# Nanobody mutations at a ferredoxin interface

The target was a 2Fe-2S ferredoxin from Alphaproteobacteria.

Target sequence: MVLVSYVADNGTVHEVAASVGISLMEAAAMNDVPGIEGDCGGFCACGTCHCYVDESDAAILPDMHELERATLDFAYDVTERSRLACQIPITEQMDGIRVRLPARQY

Starting nanobody, numbered sequentially along the chain: QVQLQESGGGLVQAGGSLRLSCAASERSDSIQLSGWFRQGPGKEREFAAAISLSGVFTYYADSVKGRFTISRDNDKNTVYLQMNSLKPDDTAVYYCAAAEYFPPSAEYFEELADYWGQGTQVTVSS

In silico complex, binder last:
């Protein structure tokens, strides 16, 4: 189990104890974290699991797949810190990671 | 290396039920999506159903929604497809598939699947 913090746009923090191996999207959904959806006609194809990960944590994330980049083109308020939560399986190295959520997903 | 083996296929009358199983040779925490494709006579292989690692997300093709249910038992490294209200059009070879990369769509799931089973025949007679 690792601790993940989802930080809402308004500053509210949702702390979640999550199993290693499931994605950041799955952990959020299992714990009813608002602001991260993952359902836009299936498979997160419209970028509704959009989140921001701080530069200090960038090295522990998997590389962004070309298909993730293409899907992010449809997300709201994309920045250089943007990732899709469904593409980030939780690892032991992520204990204490903070994931910021956009104001809305579309 | 993970190997997938389907079972549970067979001959059934229209309106009947079958449960397919897809057993993985070993546990793999890197698999993000597991699911089923099917290929009917003279048809291209098509997506049927998928389930995320935790089971919290399930996805179905429109043609099977309400009739098929995908589930998983991670203690047994097995994914199941419960097929109810079977129709002759459901006749196909059913393939289990799994992907380490969570695909953005059913089309990409077929393209990106890292592991495939050998297939099990389901025949629905009228």
């Amino acid at each position: 189990m690792v601790l993940v913090s989802y930080v809402a746009d308004n500053g509210t923090v949702h702390e979640v104890a999550a199993s290693v191996g499931i994605s950041l999207m799955e952990a959020a959904a299992m714990n009813d974290v608002p602001g991260i959806e993952g359902d836009c006609g299936g498979f997160c194809a419209c970028g509704t699991c959009h989140c921001y990960v701080d530069e200090s944590d960038a090295a522990i994330l998997p590389d962004m797949h070309e298909l993730e980049r293409a899907t992010l083109d449809f997300a709201y308020d994309v920045t250089e810190r943007s990732r899709l939560a469904c593409q980030i399986p939780i690892t032991e190295q992520m204990d204490g990671i903070r994931v910021r959520l956009p104001a809305r997903q579309y | 290396q993970v190997q997938l083996q389907e079972s549970g296929g067979g001959l059934v009358q229209a309106g009947g039920s079958l449960r397919l199983s897809c057993a993985a040779s070993e546990r793999s925490d890197s698999i993000q999506l597991s699911g089923w494709f099917r290929q009917g006579p003279g048809k291209e292989r098509e997506f049927a159903a998928a389930i995320s690692l935790s089971g919290v997300f399930t996805y179905y093709a429109d043609s099977v929604k309400g009739r098929f249910t995908i589930s998983r038992d991670n203690d047994k490294n097995t994914v199941y497809l419960q097929m109810n209200s079977l129709k002759p059009d459901d006749t196909a070879v059913y393939y289990c598939a799994a992907a380490e990369y969570f695909p953005p769509s059913a089309e990409y799931f077929e393209e990106l699947a890292d592991y495939w089973g050998q297939g099990t025949q389901v025949t629905v007679s009228s």

All structures and binding changes here were computational predictions, not measurements.

## CDR3 and CDR1

Y101R/F102Y was predicted to be advantageous and became the running best. The nanobody's Arg101 still lay against target His65 but gave up the old tyrosine's contacts with Leu67, Glu68 and Gln87. Tyr102, like the phenylalanine before it, packed against target Met25, Phe43 and Cys86, with a backbone hydrogen bond to Gln87. These contacts did not explain the gain.

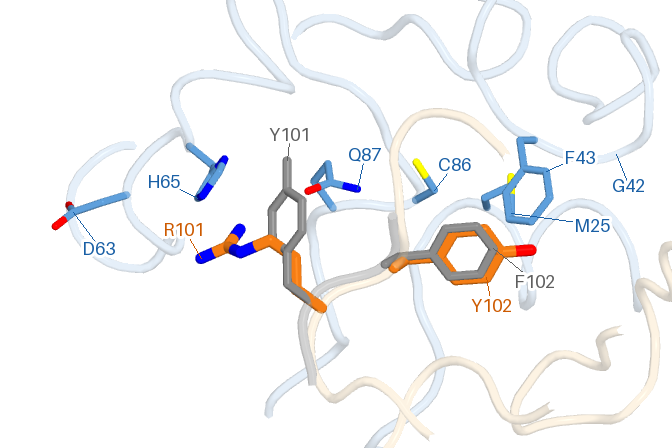
Y101R/F102Y near target Met25, Phe43, His65 and Gln87, with old side chains gray, new ones orange and target residues blue. The close-ups each come from a single predicted structure, whose polar contacts are dashed; a bond that most other predictions lack is treated as absent in the text.

Q32Y/L33S/R101I/S105R scored far below the running best and could not be placed reliably on the target. In CDR1, Gln32 had hydrogen-bonded to the backbone of target Gly21, and Leu33 had touched target Phe43. Disturbing both may have mattered, but so may the CDR3 changes.

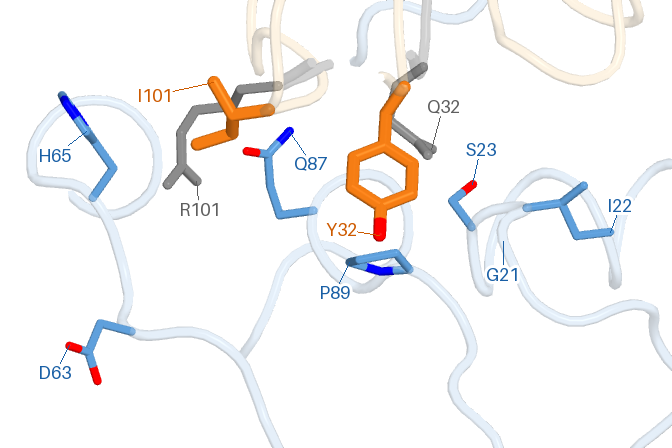
Q32Y and R101I near target Gly21, His65, Gln87 and Pro89.

## CDR2 and the helix around target Glu26

Predicted binding was much weaker with G55D/F57Y/Y59R/S105D. The nanobody's Arg59 lacked the hydrogen bond that Tyr59 had made to the backbone of target Gly42, although Tyr102 gained one. Neither aspartate found a firm contact, and CDR2 packing against target Glu26 and Met30 thinned. Asp55 may have been repelled by nearby Glu26.

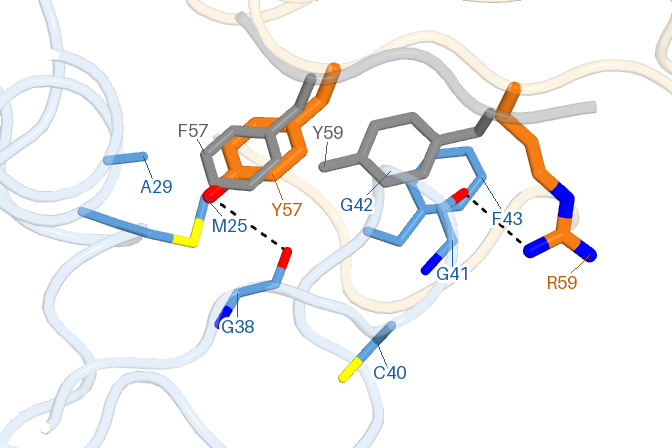
F57Y and Y59R near target Met25, Ala29, Gly42 and Phe43.

S54K/F57M/R101Q/Y102L was predicted to be severely damaging, and no dependable complex emerged. The nanobody's Ser54 had hydrogen-bonded to target Glu26 through both backbone and side chain, a close fit that a long lysine might not reproduce despite its complementary charge. The aromatic rings at 57 and 102, both against target Met25, were also gone.

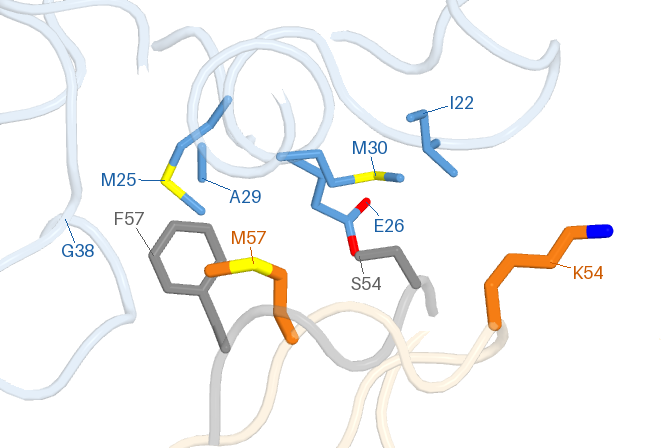
S54K and F57M near target Met25, Glu26, Ala29 and Met30.

D29S/L53Y scored far below the running best. Nanobody position 29 still only grazed target Gly21, and Tyr53 met target Ile22 as leucine had. The losses lay elsewhere: Val56 left target Glu26 and Ala29, and Leu112 left target Leu67, suggesting a shift in how the nanobody sat.

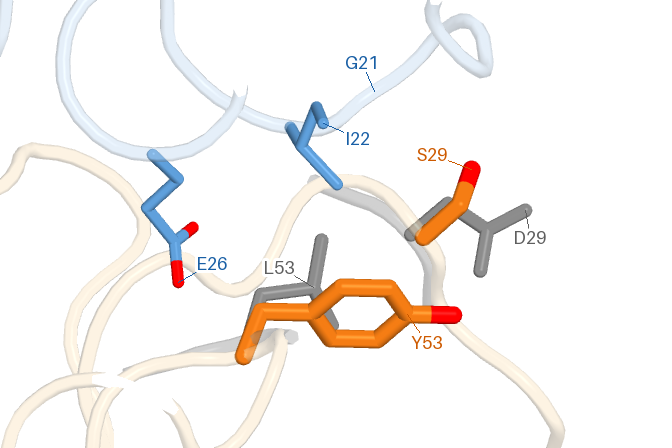
D29S/L53Y near target Gly21, Ile22 and Glu26.

## The loops around target Gly21 and Phe43

With L53R/S105A/A106I/Y108F, predicted binding was stronger, making this mutant the running best. The nanobody's Arg53 kept the contact with target Ile22 and added packing and a backbone-directed hydrogen bond at target Gly21. Arginine can pack with its stem while donating hydrogen bonds at its tip, which may have helped. Phe108 stayed on target Leu67, while Ala105 and Ile106 only brushed target Ala45. Contacts from nanobody positions 33, 59, 102 and 106 to target Phe43 dropped away.

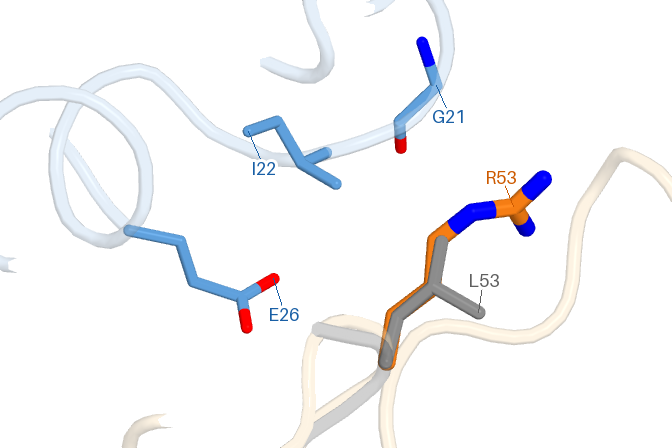
L53R near target Gly21, Ile22 and Glu26.

Y59S/F108N scored above that design and replaced it as the running best. The nanobody's Tyr59 had no longer held a steady contact, whereas Ser59 touched target Phe43, and Asn108 stayed against target Leu67. Leu33 returned to Phe43, Phe57 reached target Gly42, and Tyr102 hydrogen-bonded to the Gly42 backbone. Smaller side chains may have let the target loop settle closer.

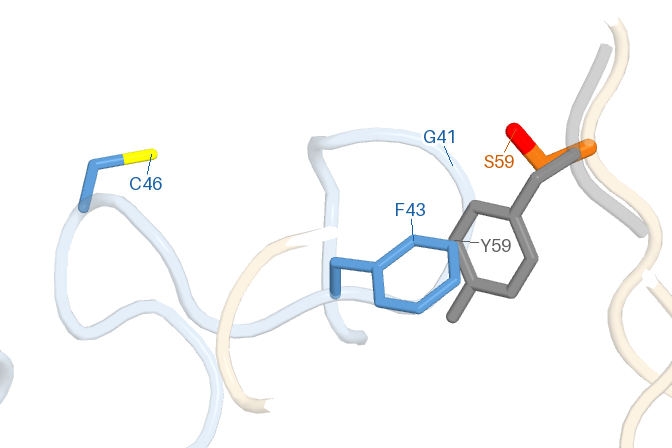
Y59S near target Gly41, Phe43 and Cys46.

S54R/Y102K was predicted to be highly damaging and left the binding arrangement uncertain. It removed the nanobody serine that bonded to target Glu26 and put a charge where Tyr102 had packed among target Met25, Phe43 and Cys86. Either mutation could have been responsible.

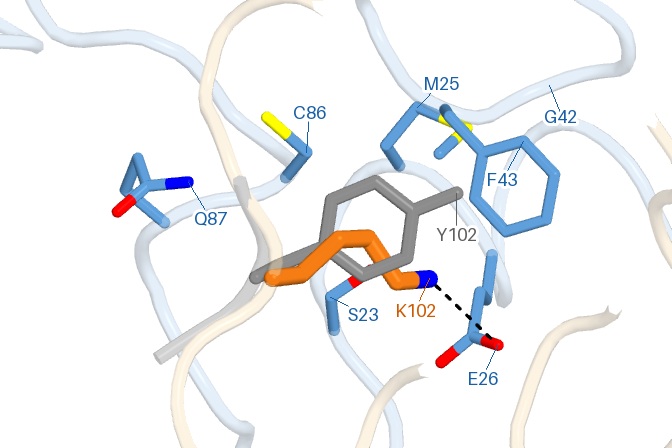
Y102K near target Met25, Gly42, Phe43 and Cys86.

R53Y/S54R/F57Y/R101N also scored far lower, without a credible docked structure. In the running best, Arg53, Ser54 and Arg101 hydrogen-bonded to target Gly21, Glu26 and Gln87 respectively, so this mutant put anchors in both CDR2 and CDR3 at risk.

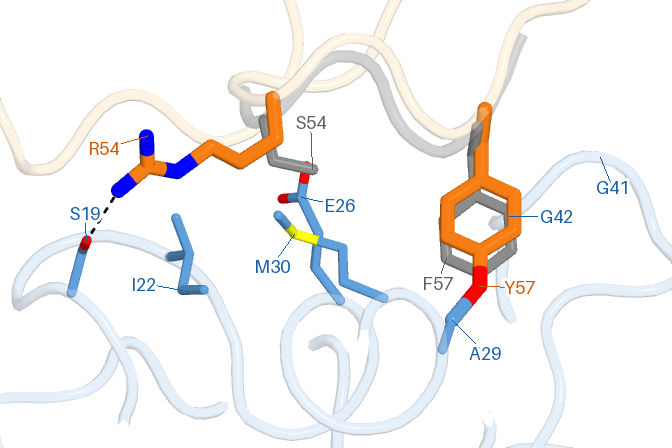
S54R and F57Y near target Glu26, Ala29, Met30 and Gly42.

Predicted binding became much weaker with S52R/T58S. The nanobody's Arg52 packed against target Met25, Glu26 and Phe43 but lost serine's hydrogen bond to Glu26, while position 58 stayed peripheral. Arg53, Ser54 and Val56 each shed packing, as though the long arginine had pushed CDR2 outward. An opposite charge beside Glu26 was apparently not enough.

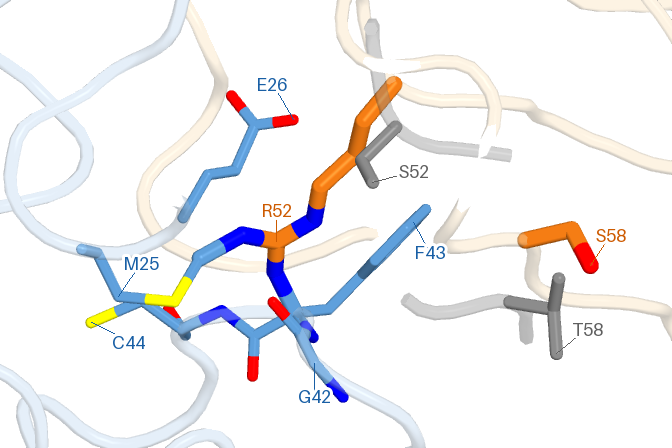
S52R/T58S near target Met25, Glu26 and Phe43.

## The target's Leu67 patch and Met25 surface

P104L/A105L scored below the running best. The nanobody's Pro104 had packed against target Leu67 and Thr71 and made backbone hydrogen bonds with Cys44 and Ala45. Leu104 lost the Cys44 bond and traded Thr71 for Gln87, while Leu105 stayed on Ala45. Asn108 and Leu112 both came off Leu67, so proline's rigid ring may have been holding CDR3 in shape.

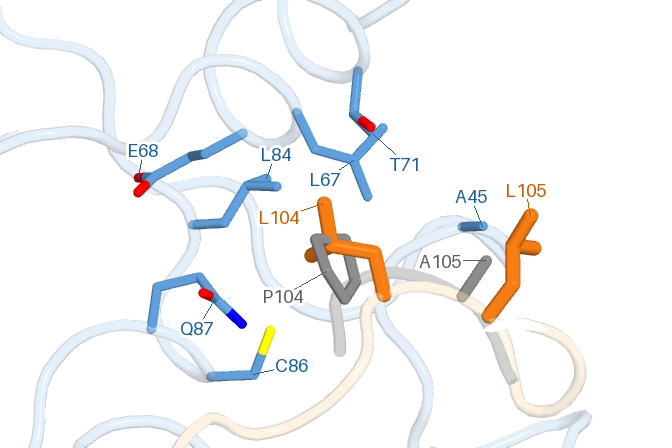
P104L/A105L near target Ala45, Leu67, Thr71 and Gln87.

For S54A/V56L/F57D/S59T, predicted binding was far weaker, and the nanobody's position could not be established. Ala54 had no hydroxyl to offer target Glu26, and Asp57 brought a negative charge to where a phenyl ring had covered target Met25, Glu26 and Ala29. Both were plausible liabilities.

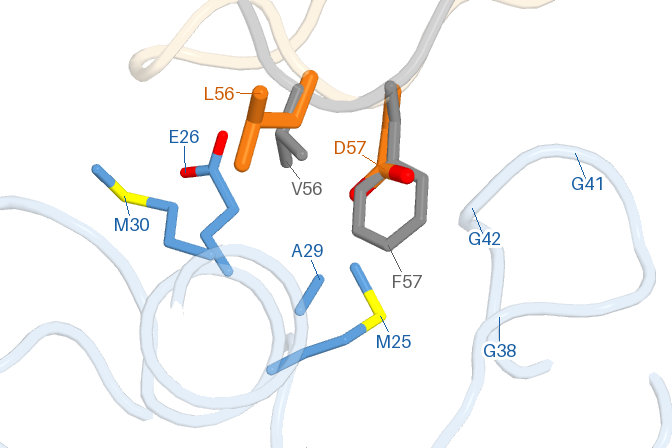
V56L and F57D near target Met25, Glu26, Ala29 and Met30.

R101S/Y102S was predicted to be very damaging, again with no trustworthy complex. The serines were probably too short to replace the nanobody's Arg101 against target His65 and Gln87, or its Tyr102 against target Met25, Phe43 and Cys86.

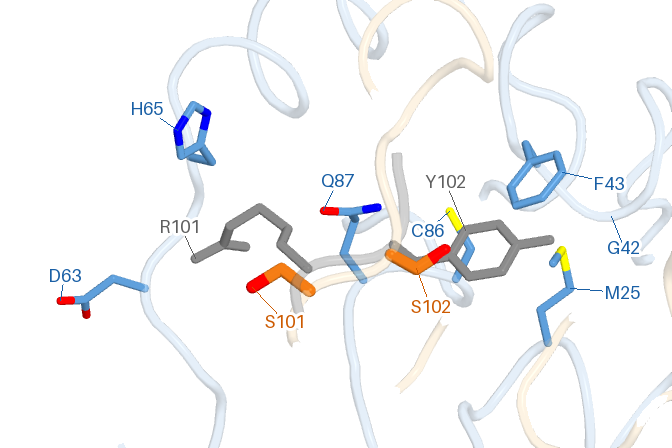
R101S/Y102S near target Met25, Phe43, His65 and Gln87.

## Side chains on and around target Gly42 and Phe43

S59K/L112I gave weaker predicted binding. The nanobody's Lys59 still touched target Phe43, but Ile112 scarcely reached target Leu67, where leucine had packed. Isoleucine branches nearer the backbone, which may have spoiled that fit, though the lysine could also have contributed.

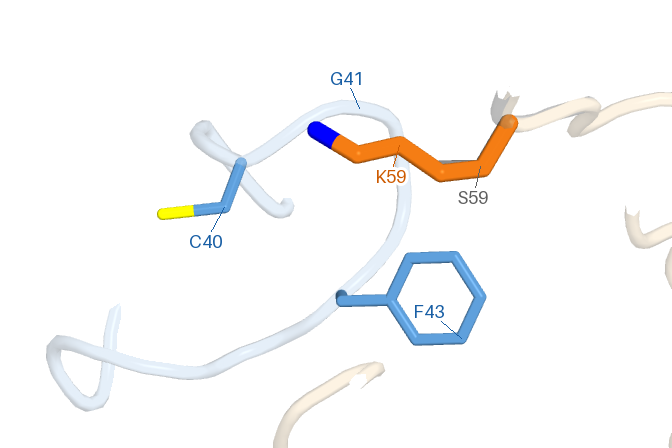
S59K near target Cys40, Gly41 and Phe43.

Y102A/I106V scored far below the running best. The nanobody's Val106 touched target Phe43, as Ile106 did in that design. Ala102 kept the backbone hydrogen bond to target Gln87 but lost all packing and the bond to Gly42. The missing tyrosine side chain was the likelier cause.

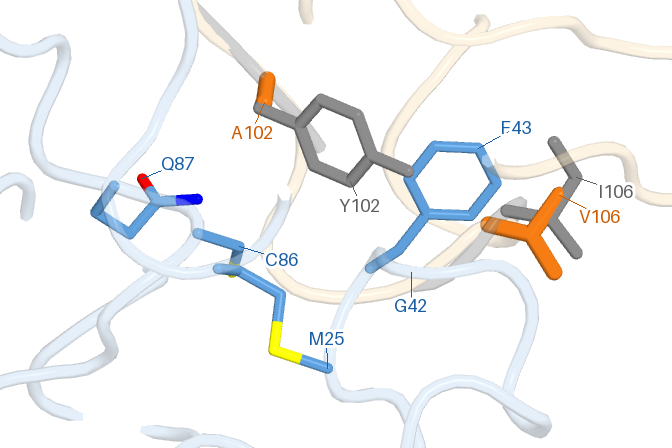
Y102A/I106V near target Met25, Gly42, Phe43 and Cys86.

F57L/N108M was predicted to be damaging. The nanobody's Leu57 retained target Met25, Ala29 and Gly42 but not Glu26, Met108 stayed on target Leu67, and Gln32 slipped off target Pro89. Leucine may have covered the helix less fully than a flat ring.

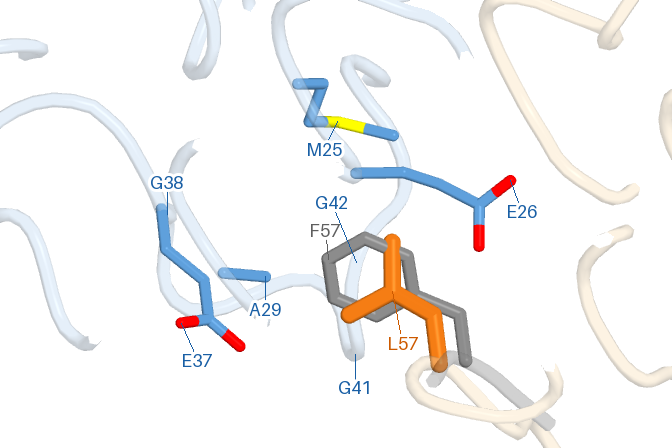
F57L near target Met25, Glu26, Ala29 and Gly42.

With V56F/Y102L, predicted binding was much weaker. The nanobody's Phe56 kept target Ala29 and Met30 but lost Glu26. Leu102 held target Phe43 and its own backbone bond to Gln87, but lost Met25, Gly42 and Cys86, and Pro104 no longer bonded to target Cys44. A greasy side chain alone seemed insufficient at 102.

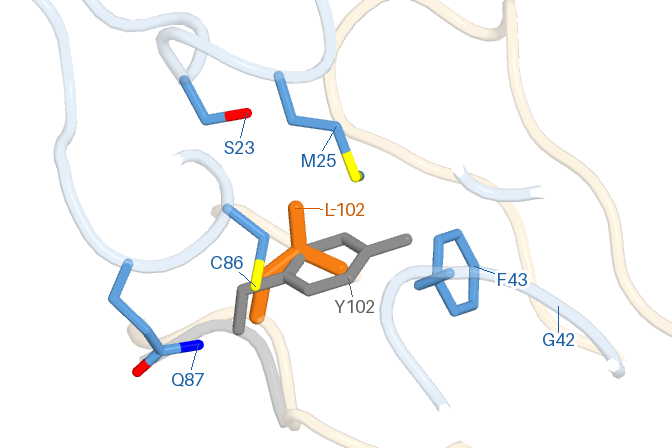
Y102L near target Met25, Gly42, Phe43 and Cys86.

## The interface as a whole

The best design overall carried L53R/Y59S/Y101R/F102Y/S105A/A106I/Y108N. It scored far above the starting nanobody, and its interface was predicted with confidence.

Final sequence: QVQLQESGGGLVQAGGSLRLSCAASERSDSIQLSGWFRQGPGKEREFAAAISRSGVFTSYADSVKGRFTISRDNDKNTVYLQMNSLKPDDTAVYYCAAAERYPPAIENFEELADYWGQGTQVTVSS

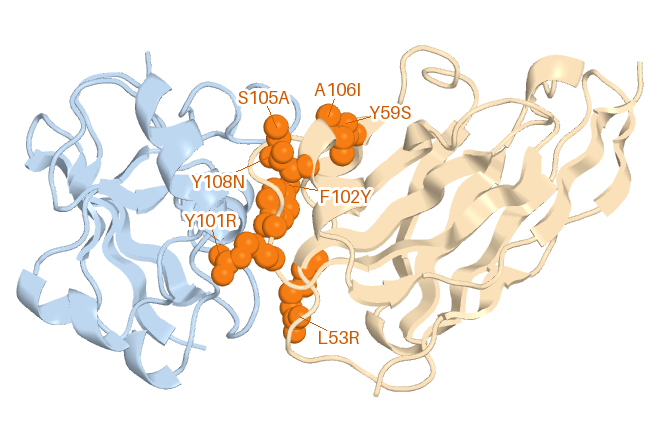
The whole final complex, with the target pale blue, the nanobody pale orange and side chains that differ from the start as orange spheres.

Because mutations always came in groups, single-position preferences remained inferences. The predictions favored an aromatic residue at nanobody position 102, against target Met25, Phe43 and Cys86, with tyrosine also able to bond to Gly42. In CDR2 they favored small hydrogen-bonding serines at 52 and 54 facing target Glu26, with Val56 and Phe57 covering the same helix. Arg53 and Gln32 reached the backbone of target Gly21, and a small residue at 59 suited the loop around Phe43.

In the rest of CDR3, the predictions favored Arg101 by target His65 and Gln87, a rigid Pro104 by target Cys44 and Ala45, and Leu112 on target Leu67, while 108 did not need a ring. They argued against long basic side chains at 52 or 54, added aspartates in CDR2, and giving up the aromatic ring at 57 or 102.